Maturing a Minibinder Against Bacterial L-Threonylcarbamoyladenylate Synthase

The target was L-threonylcarbamoyladenylate synthase from Bacteria, an enzyme that helps make a modified base found in transfer RNA. The sequence used may be only one domain of it: MIYAYPCEGVYGLGCDPDSKKDVFKLCELKKRSIDKGLILISGVFEHFEKYINHLDKQDIDKLKRPWPGPHTWLVRANENVPEWIKGNSDLVALRHSSHPEVIKLTEKIGKVLTSTSANISNDPPAMSADEVTKIFGNEVTLIRGEIGNFGGATPIQNLETGEWIRK
The binder was a minibinder of 76 residues, which began as: QRFEDLPQDVRGAVLLIRLLFRRYAKRKDREAAVAFYRSFVASDTDNARWVKEVAAENGLTLDELLDAFLDFVFNQ

Structure prediction before any mutation:
């Protein structure tokens, strides 16, 4: 099952990261190469524990730290990250979201979801439930709600080096 | 049969094999791809079991799946 759900700035698409079938279907819908990897998102920090059990406390504290907006950390992947999630990289992207609809959805599912913007190719991402329906129709399970007030794409930063991939 | 004409789950299997081939094989030529594929499907990994199940569910032999994989990688 592929979900479309409101996030901090746009609608996102996600599925169970352990479902090869759904992850590959999601990438086909977006015309996205599986080699690029996907973000793991959750509103429940404990859902990240198996992906960060190799990190020290200082690094875990950075991941837990409340940010004024959404933030994506690139983290060295351990053996628990599926190959199709990290793609052709040794890093995995993790996003602890405070968006109420992301929290509710990931609480219901009980685990992280994959995450990417709700668009095809380089088209503008959907910013409303009606736009999701126009782009994806019945290919996705729509979670209706309001996007947050964050303007622009989520920042991305390497945890180990501090390098900003996207500000 | 062209990649886009394959069943969706077979396309997923081909993509998975290519991802693993690109990540783990030292050489990227056709002989290396065949050798990688043969070693992969003989392995006792969850990924190999899933790929074999997909082939069986779609009535494909492992040699037919190999052909689809090689066509995708080298003939696009």
């Amino acid at each position: 099952m592929i979900y479309a759900y409101p996030c901090e700035g746009v609608y996102g698409l996600g599925c169970d990261p352990d479902s090869k079938k759904d992850v590959f279907k999601l990438c086909e819908l977006k015309k996205r190469s599986i080699d690029k990897g996907l973000i793991l998102i959750s509103g429940v920090f404990e859902h990240f524990e198996k992906y960060i059990n190799h990190l020290d406390k200082q690094d875990i504290d950075k991941l837990k730290r409340p940010w004024p907006g959404p933030h994506t950390w690139l983290v060295r992947a351990n053996e628990n990250v599926p190959e199709w999630i990290k793609g052709n990289s040794d890093l995995v992207a993790l996003r602890h979201s405070s968006h109420p609809e992301v929290i509710k959805l990931t609480e219901k599912i009980g685990k992280v979801l994959t995450s990417t913007s709700a668009n095809i190719s380089n088209d503008p991402p959907a910013m409303s439930a009606d736009e999701v329906t126009k782009i994806f129709g019945n290919e996705v399970t729509l979670i209706r709600g309001e996007i947050g007030n964050f303007g622009g794409a989520t920042p991305i930063q390497n945890l180990e080096t501090g390098e900003w991939i996207r500000k | 049969q062209r990649f886009e004409d394959l069943p969706q789950d077979v396309r997923g299997a081909v993509l998975l094999i290519r991802l693993l081939f690109r990540r783990y094989a030292k050489r990227k030529d056709r002989e290396a791809a065949v050798a990688f594929y043969r070693s992969f499907v003989a392995s006792d990994t969850d990924n190999a079991r899933w790929v074999k199940e997909v082939a069986a569910e779609n009535g494909l032999t492992l040699d037919e799946l190999l052909d689809a994989f090689l066509d995708f990688v080298f003939n696009q």

Every structure and every verdict below came from computation: a model built each interface, and the predicted binding was scored from it, with nothing measured at the bench. Whether any of these designs binds in reality is unknown.

The binder met the target mostly through its helix 1, with some help from helix 3. On the target's side, the site combined three kinds of surface. There was a positively charged stretch of helix around K20, K21 and K25, with the aromatic F24 among them. There were acidic residues, E28, D35, E83 and D90. And there was W84, followed by K86 and a loop running through G87, N88 and S89. In the starting design, the binder's R11 formed a salt bridge with E28, R22 formed one with D35, and R23 formed them with E83 and D90. The binder's L16, L19 and L20 supplied greasy contacts, while W50 on helix 3 lay against K20 and F24.

Mutations were tried on the best design so far, called the incumbent here. A variant that ranked above the incumbent replaced it; otherwise the incumbent stayed and the mutation was dropped.

The first trial was A13N, on the binder's helix 1. A13 had no steady contact with the target. Should the binder carry A13N, the model predicted, its affinity for the target would fall. The incumbent stayed as it was. N13 found no steady partner either, so the contacts do not explain the drop.

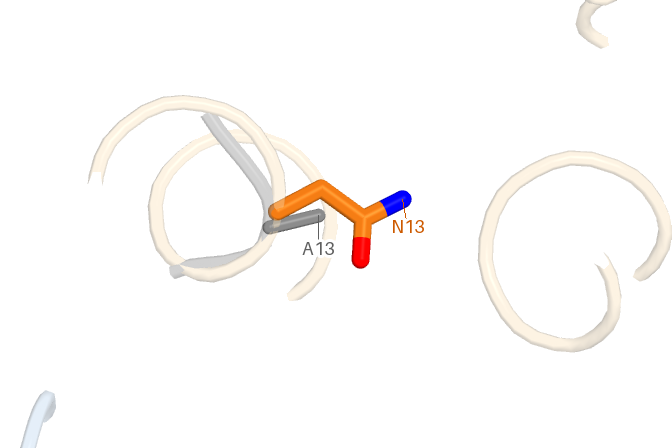
Close-up of A13N, with the old side chain in gray and the new one in orange; the target would be blue, but none of its residues is close enough to be drawn. Throughout, dashed lines are the polar contacts of just the one model drawn; some don't hold up in repeat predictions, and the text doesn't count them.

The second trial joined two helix 1 mutations, G12W and R23K. G12, with no side chain to offer, only grazed the target's F24. R23 bridged to E83 and D90, lay along K86 despite the matching charge, and its side chain hydrogen-bonded to the backbone of G87 and S89. By the model's reckoning, the variant with both mutations was a far stronger binder than the incumbent, and it took over that role. W12 now covered K21, F24 and K25, while K23 kept the bridge to E83 and the backbone hydrogen bonds but gave up the one to D90. The likely reason is the broad aromatic surface that W12 added, though the two changes were not tested apart.

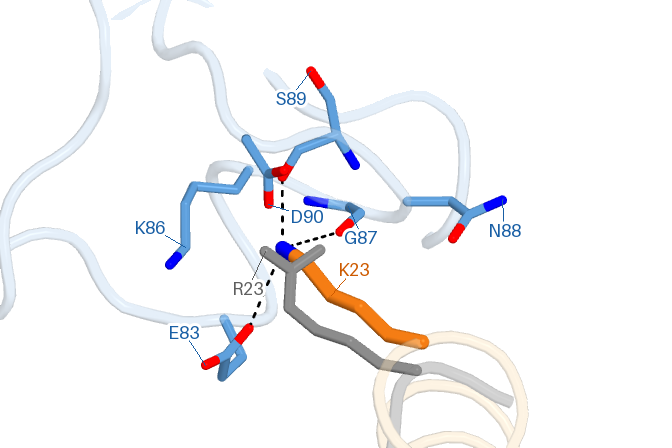
Close-up of R23K, with the target's E83, K86, G87, N88, S89 and D90 drawn.

Next came R11S, also on helix 1. R11 held a salt bridge with the target's E28. Following R11S, the complex with the target was predicted to be far less stable, and the incumbent was kept. S11 made no steady contact. Serine carries no charge, so the probable cause is that E28 lost its positive partner.

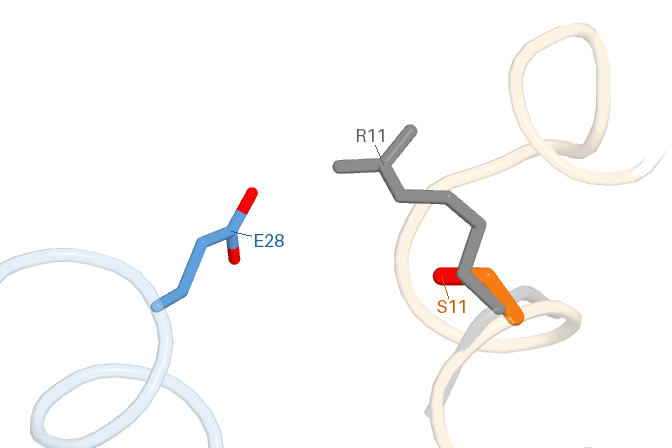
Close-up of R11S, with the target's E28 drawn.

The next trial was L16F. In the incumbent, L16 rested against the target's F24. Should the binder carry L16F, its affinity for the target was expected to hold about steady, so the mutation was not carried forward. F16 reached further than leucine had, touching F24, E83 and W84, and the binder's L19 gained a contact with N88. Against that, the neighboring L15 let go of F24. The gains and the loss may have roughly cancelled.

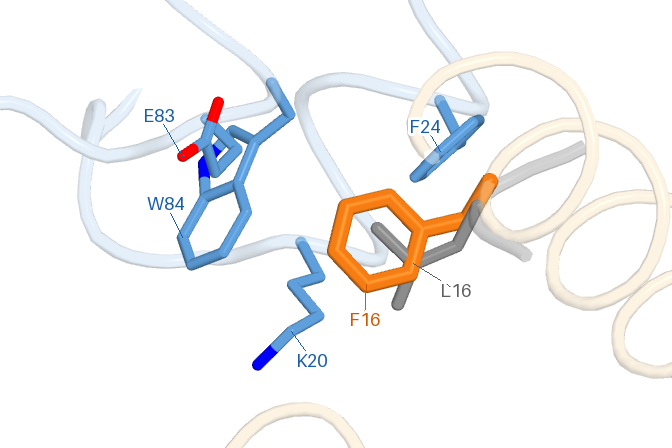
Close-up of L16F, with the target's K20, F24, E83 and W84 drawn.

One position back on the helix, the following trial was L15M. L15 sat against the target's F24. By the model's reckoning, the L15M variant was a weaker binder than the incumbent, which therefore remained. M15 turned to I34 instead of F24, and the binder's Q8 lost its hydrogen bond to E28. Both leucine and methionine are greasy, so hydrophobicity alone does not account for the result, and the contacts explain it only in part.

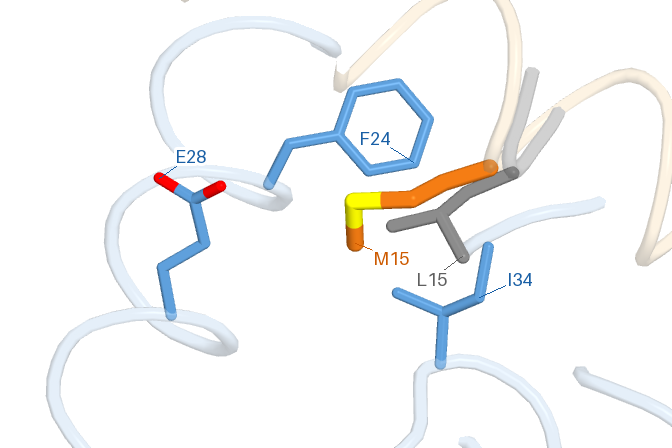
Close-up of L15M, with the target's F24, E28 and I34 drawn.

Then D9E on helix 1 was paired with W50E on helix 3. D9 had no steady contact, while W50 lay against the target's K20. Following D9E and W50E, the complex with the target was predicted to be far less stable, and neither mutation was kept. Yet E50 formed a salt bridge with K20 and L19 picked up W84, while E9 still touched nothing steadily. On paper that looks like a fair exchange, so the contacts do not explain the size of the loss, nor which mutation caused it.

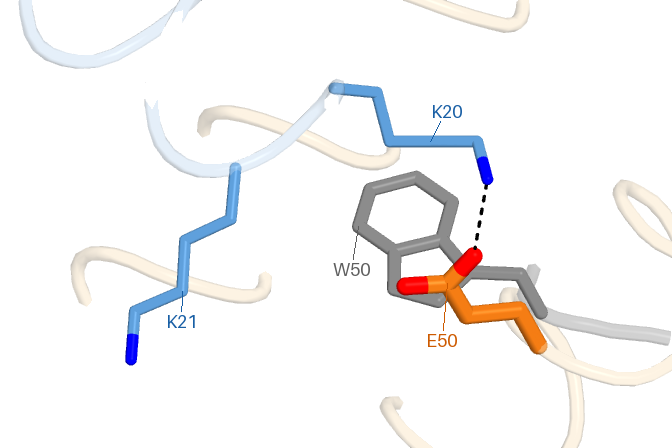
Close-up of W50E, with the target's K20 and K21 drawn.

W50E returned in the next trial, this time beside L16F. As before, W50 covered K20 and L16 covered F24. Should the binder carry L16F and W50E together, its affinity for the target was predicted to stay about level, and the incumbent held its place. F16 reached F24 and W84, and E50 again bridged to K20. A negative side chain facing a lysine is sensible chemistry, but here it appeared to do no more than replace what the tryptophan had given.

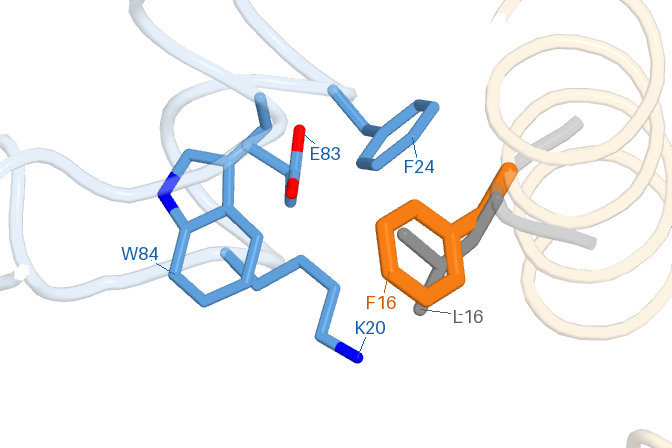
Close-up of L16F, tried alongside W50E, with the target's K20, F24, E83 and W84 drawn.

A triple followed: D9E, A13N and W50D. D9 and A13 had no steady contacts, and W50 still leaned on K20. By the model's reckoning, the variant with all three was a stronger binder than the incumbent, and all three mutations were carried forward. N13 now hydrogen-bonded to K20, D50 formed a salt bridge with it, and L19 gained N88, although L16 lost its firm hold on F24. Polar and negative groups gathered around a positive lysine are a plausible source of the gain. The credit cannot be divided, however, and A13N alone had ranked worse in the starting design.

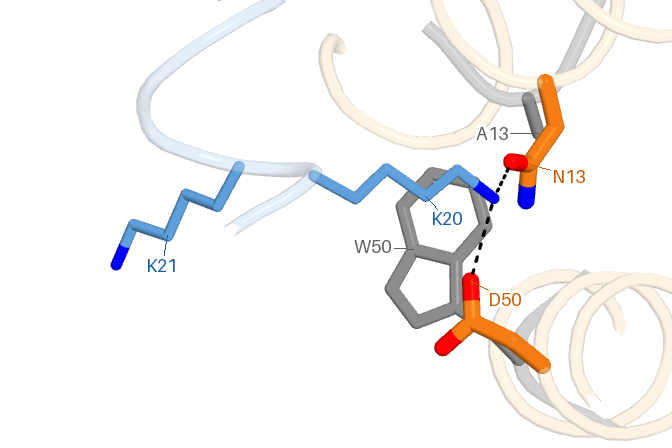
Close-up of W50D and A13N, with the target's K20 and K21 drawn.

R11 was then tested again, now as R11L. It still bridged to the target's E28. Following R11L, the complex with the target was predicted to be far less stable, and the incumbent was unchanged. L11 found no steady contact, and K23 lost its touch on S89. Serine was small and polar, leucine large and greasy, and both fared badly; what they share is the missing positive charge, which is the likeliest explanation.

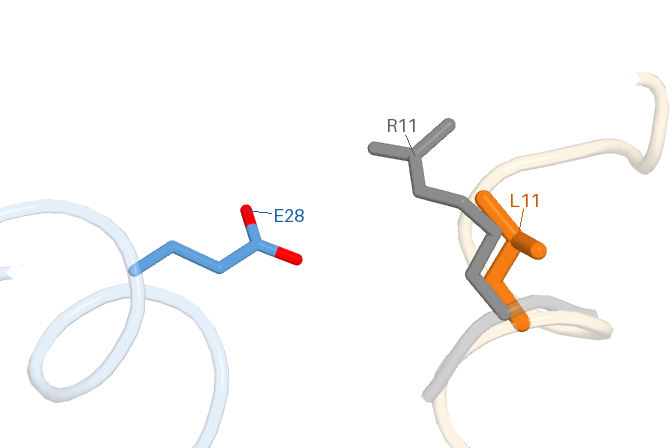
Close-up of R11L, with the target's E28 drawn.

The next trial changed three helix 1 positions at once: L15K, L16A and Y24T. L15 touched F24, L16 had only light contact with K20, F24, E83 and W84, and Y24 both hydrogen-bonded to E83 and lay against it. Should the binder carry all three, its affinity for the target was predicted to fall sharply, and none was kept. The model could not place this variant on the target with any confidence, so there are no new contacts to read. Losing greasy and aromatic surface at three places may be to blame, but no single mutation can be.

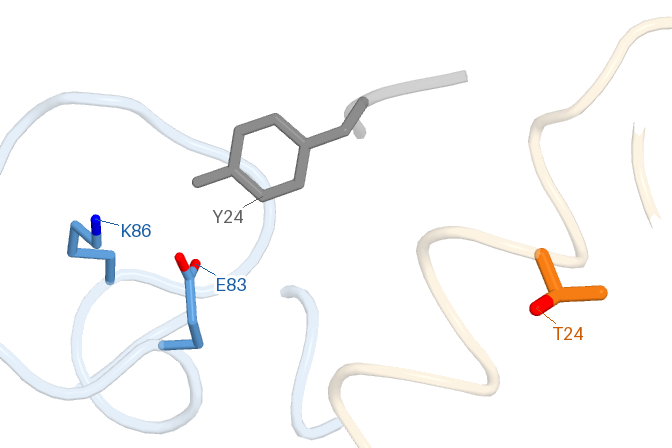
Close-up of Y24T, with the variant laid onto the earlier design's pose and the target's E83 and K86 drawn.

R22H came next. R22 formed a salt bridge with the target's D35. By the model's reckoning, the R22H variant was about as good a binder as the incumbent, which stayed in place. H22 made no steady contact, and W12 lost a hydrogen bond to E28. Meanwhile the binder's R18 formed its own salt bridge with D35, which may be why the loss cost so little: the acid still had a positive partner.

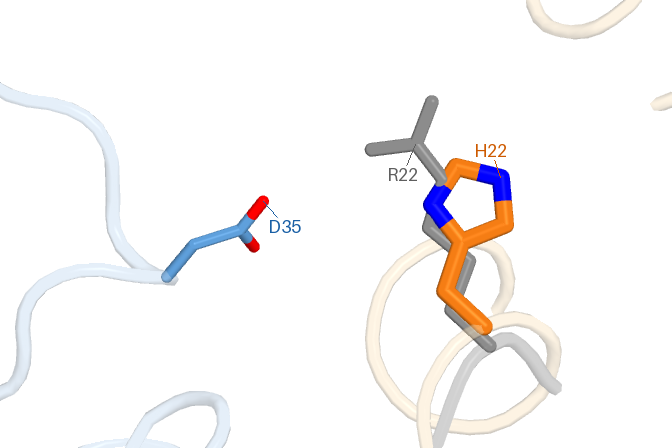
Close-up of R22H, with the target's D35 drawn.

Another triple, W12G, N13A and K23R, put three starting residues back. W12 covered K21, F24 and K25 and hydrogen-bonded to E28. N13 hydrogen-bonded to K20. K23 bridged to E83, hydrogen-bonded to the backbone of G87 and S89, and lay against N88 and S89. Following these three mutations, the complex with the target was predicted to be far less stable, and the incumbent kept its own residues. Again the model gave no trustworthy placement. Removing the large aromatic surface of W12 probably contributed, but the trial does not separate it from the other two.

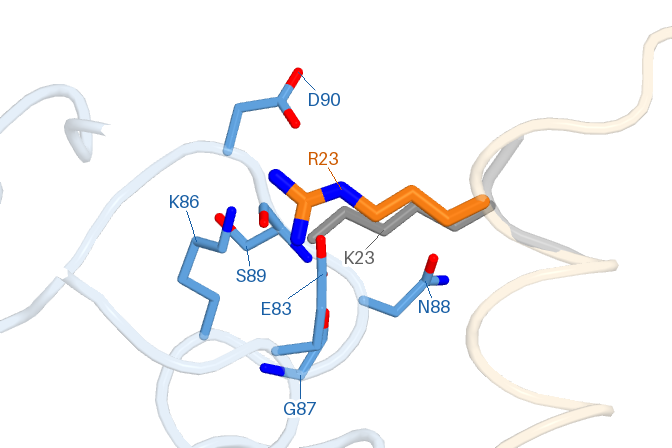
Close-up of K23R, with the variant laid onto the earlier design's pose and the target's E83, K86, G87, N88, S89 and D90 drawn.

Q8G and N47W were tried together next. Q8, on helix 1, hydrogen-bonded to the target's E28, and N47, on helix 3, only brushed E83 and W84. Should the binder carry both, its affinity for the target was predicted to fall steeply, so neither was adopted. W47 did cover K20, E83 and W84, and R18 bridged to D35. But G8 touched nothing steadily, and K23 lost S89. Glycine has no side chain with which to replace the hydrogen bond to E28, which may have mattered, though N47W could equally have done harm.

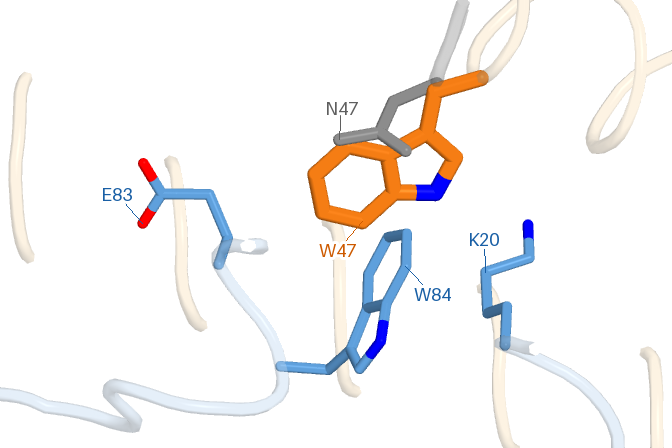
Close-up of N47W, with the target's K20, E83 and W84 drawn.

On helix 3, the next trial was D50N. D50 held a salt bridge with the target's K20. By the model's reckoning, the D50N variant was about as good a binder as the incumbent, and the aspartate stayed. N50 kept hold of K20 through a hydrogen bond. A polar partner for this lysine seemed to suffice here, with or without a full negative charge.

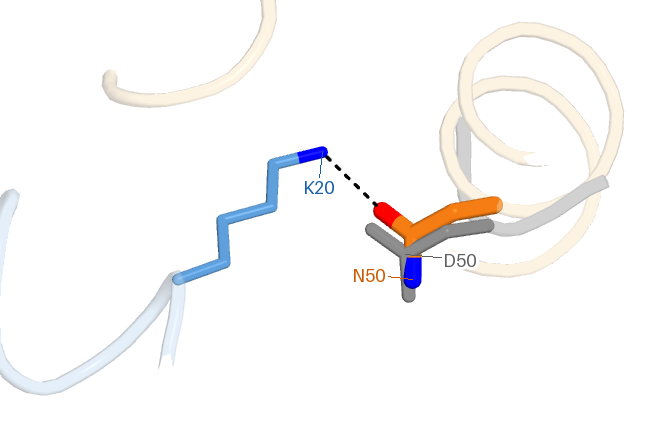
Close-up of D50N, with the target's K20 drawn.

K23E then reversed a charge on helix 1. K23 bridged to the target's E83, hydrogen-bonded to the backbone of G87 and S89, and touched N88 and S89, with K86 close by. Following K23E, the complex with the target was predicted to be far less stable, and the lysine was retained. E23 had no steady contact, and the binder settled in a shifted pose in which L19 lost D35 and N88 and R22 lost its bridge to D35. A negative side chain near the acidic E83 would be expected to repel it.

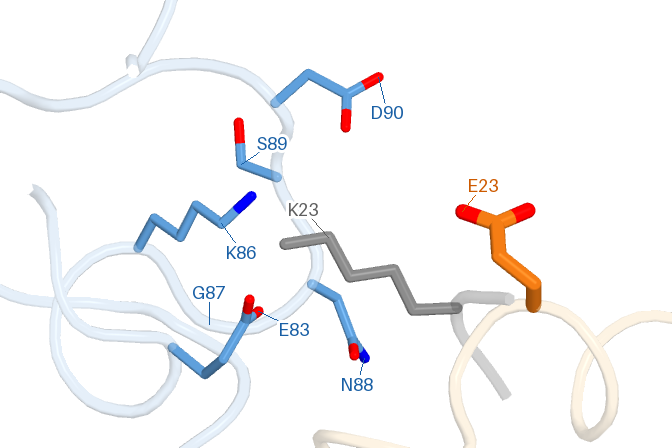
Close-up of K23E, with the target's E83, K86, G87, N88, S89 and D90 drawn.

L16F was tried once more, now in the incumbent that carried W12, K23, E9, N13 and D50. L16 had only light contact with K20, F24, E83 and W84. Should the binder carry L16F, its affinity for the target was predicted to rise, and the mutation was carried forward. F16 made firm contact with all four residues, though L15 again lost F24. The larger aromatic ring probably filled space that leucine had left poorly covered in this version.

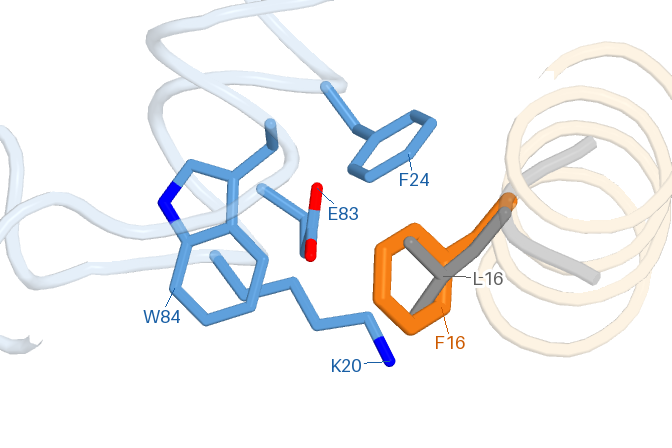
Close-up of L16F, with the target's K20, F24, E83 and W84 drawn.

The last trial was Q8N. Q8 hydrogen-bonded to the target's E28. By the model's reckoning, the Q8N variant was a weaker binder than the incumbent, so the glutamine stayed. N8 made no steady contact. L15 regained F24, but E9 lost a salt bridge with K21, F16 lost E83 and L19 lost N88. Asparagine has the same amide group on a shorter side chain, so it may simply not have reached E28.

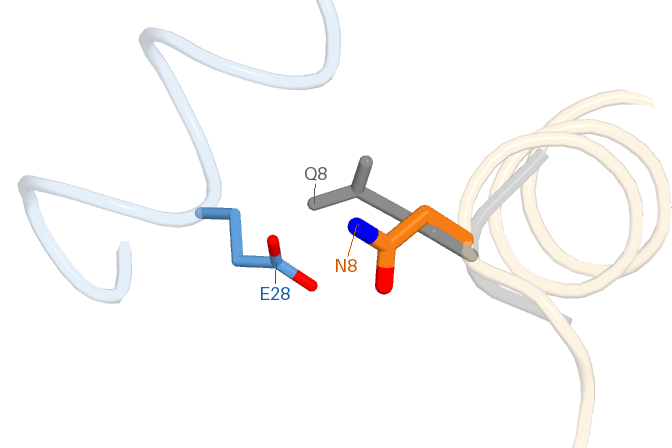
Close-up of Q8N, with the target's E28 drawn.

The best design overall was therefore the one that came out of the second L16F trial. It carried G12W, R23K, D9E, A13N, W50D and L16F, was predicted to bind far better than the starting design, and had a confidently modelled interface: QRFEDLPQEVRWNVLFIRLLFRKYAKRKDREAAVAFYRSFVASDTDNARDVKEVAAENGLTLDELLDAFLDFVFNQ

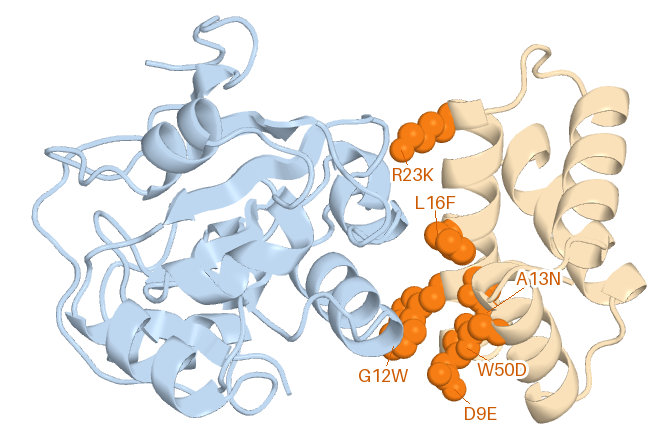
The whole final complex, with the target in pale blue, the binder in pale orange, and the side chains that differ from the start shown as orange spheres.

Taken together, the predictions favor a binder that answers this site's charges with opposite ones and covers its aromatic residues with broad, greasy surface. The clearest demand was at position 11, where arginine faces E28: both uncharged replacements were predicted to cost a great deal. Position 23 favors a positive side chain beside E83 and the G87 to S89 loop, and a negative one there is to be avoided. Lysine served well, but whether it beats arginine was never tested alone. Position 8 favors glutamine, long enough to reach E28.

Position 12 appears to want a large aromatic residue over K21, F24 and K25, although tryptophan came and went only in company with other mutations. Position 16 favors phenylalanine against F24 and W84, but its benefit depended on the rest of the design, since it brought nothing clear in the earlier version. Position 15 favors leucine over methionine, for reasons the contacts leave partly open.

Around K20, the predictions favor polar or negative partners at positions 13 and 50. Aspartate and asparagine did equally well at 50, whereas glutamate there gave mixed results that depended on its companions. Position 22 is more forgiving, perhaps because R18 can also reach D35. The broadest caution is that a new contact is no guarantee: some variants gained sensible-looking ones and were still predicted to bind far worse.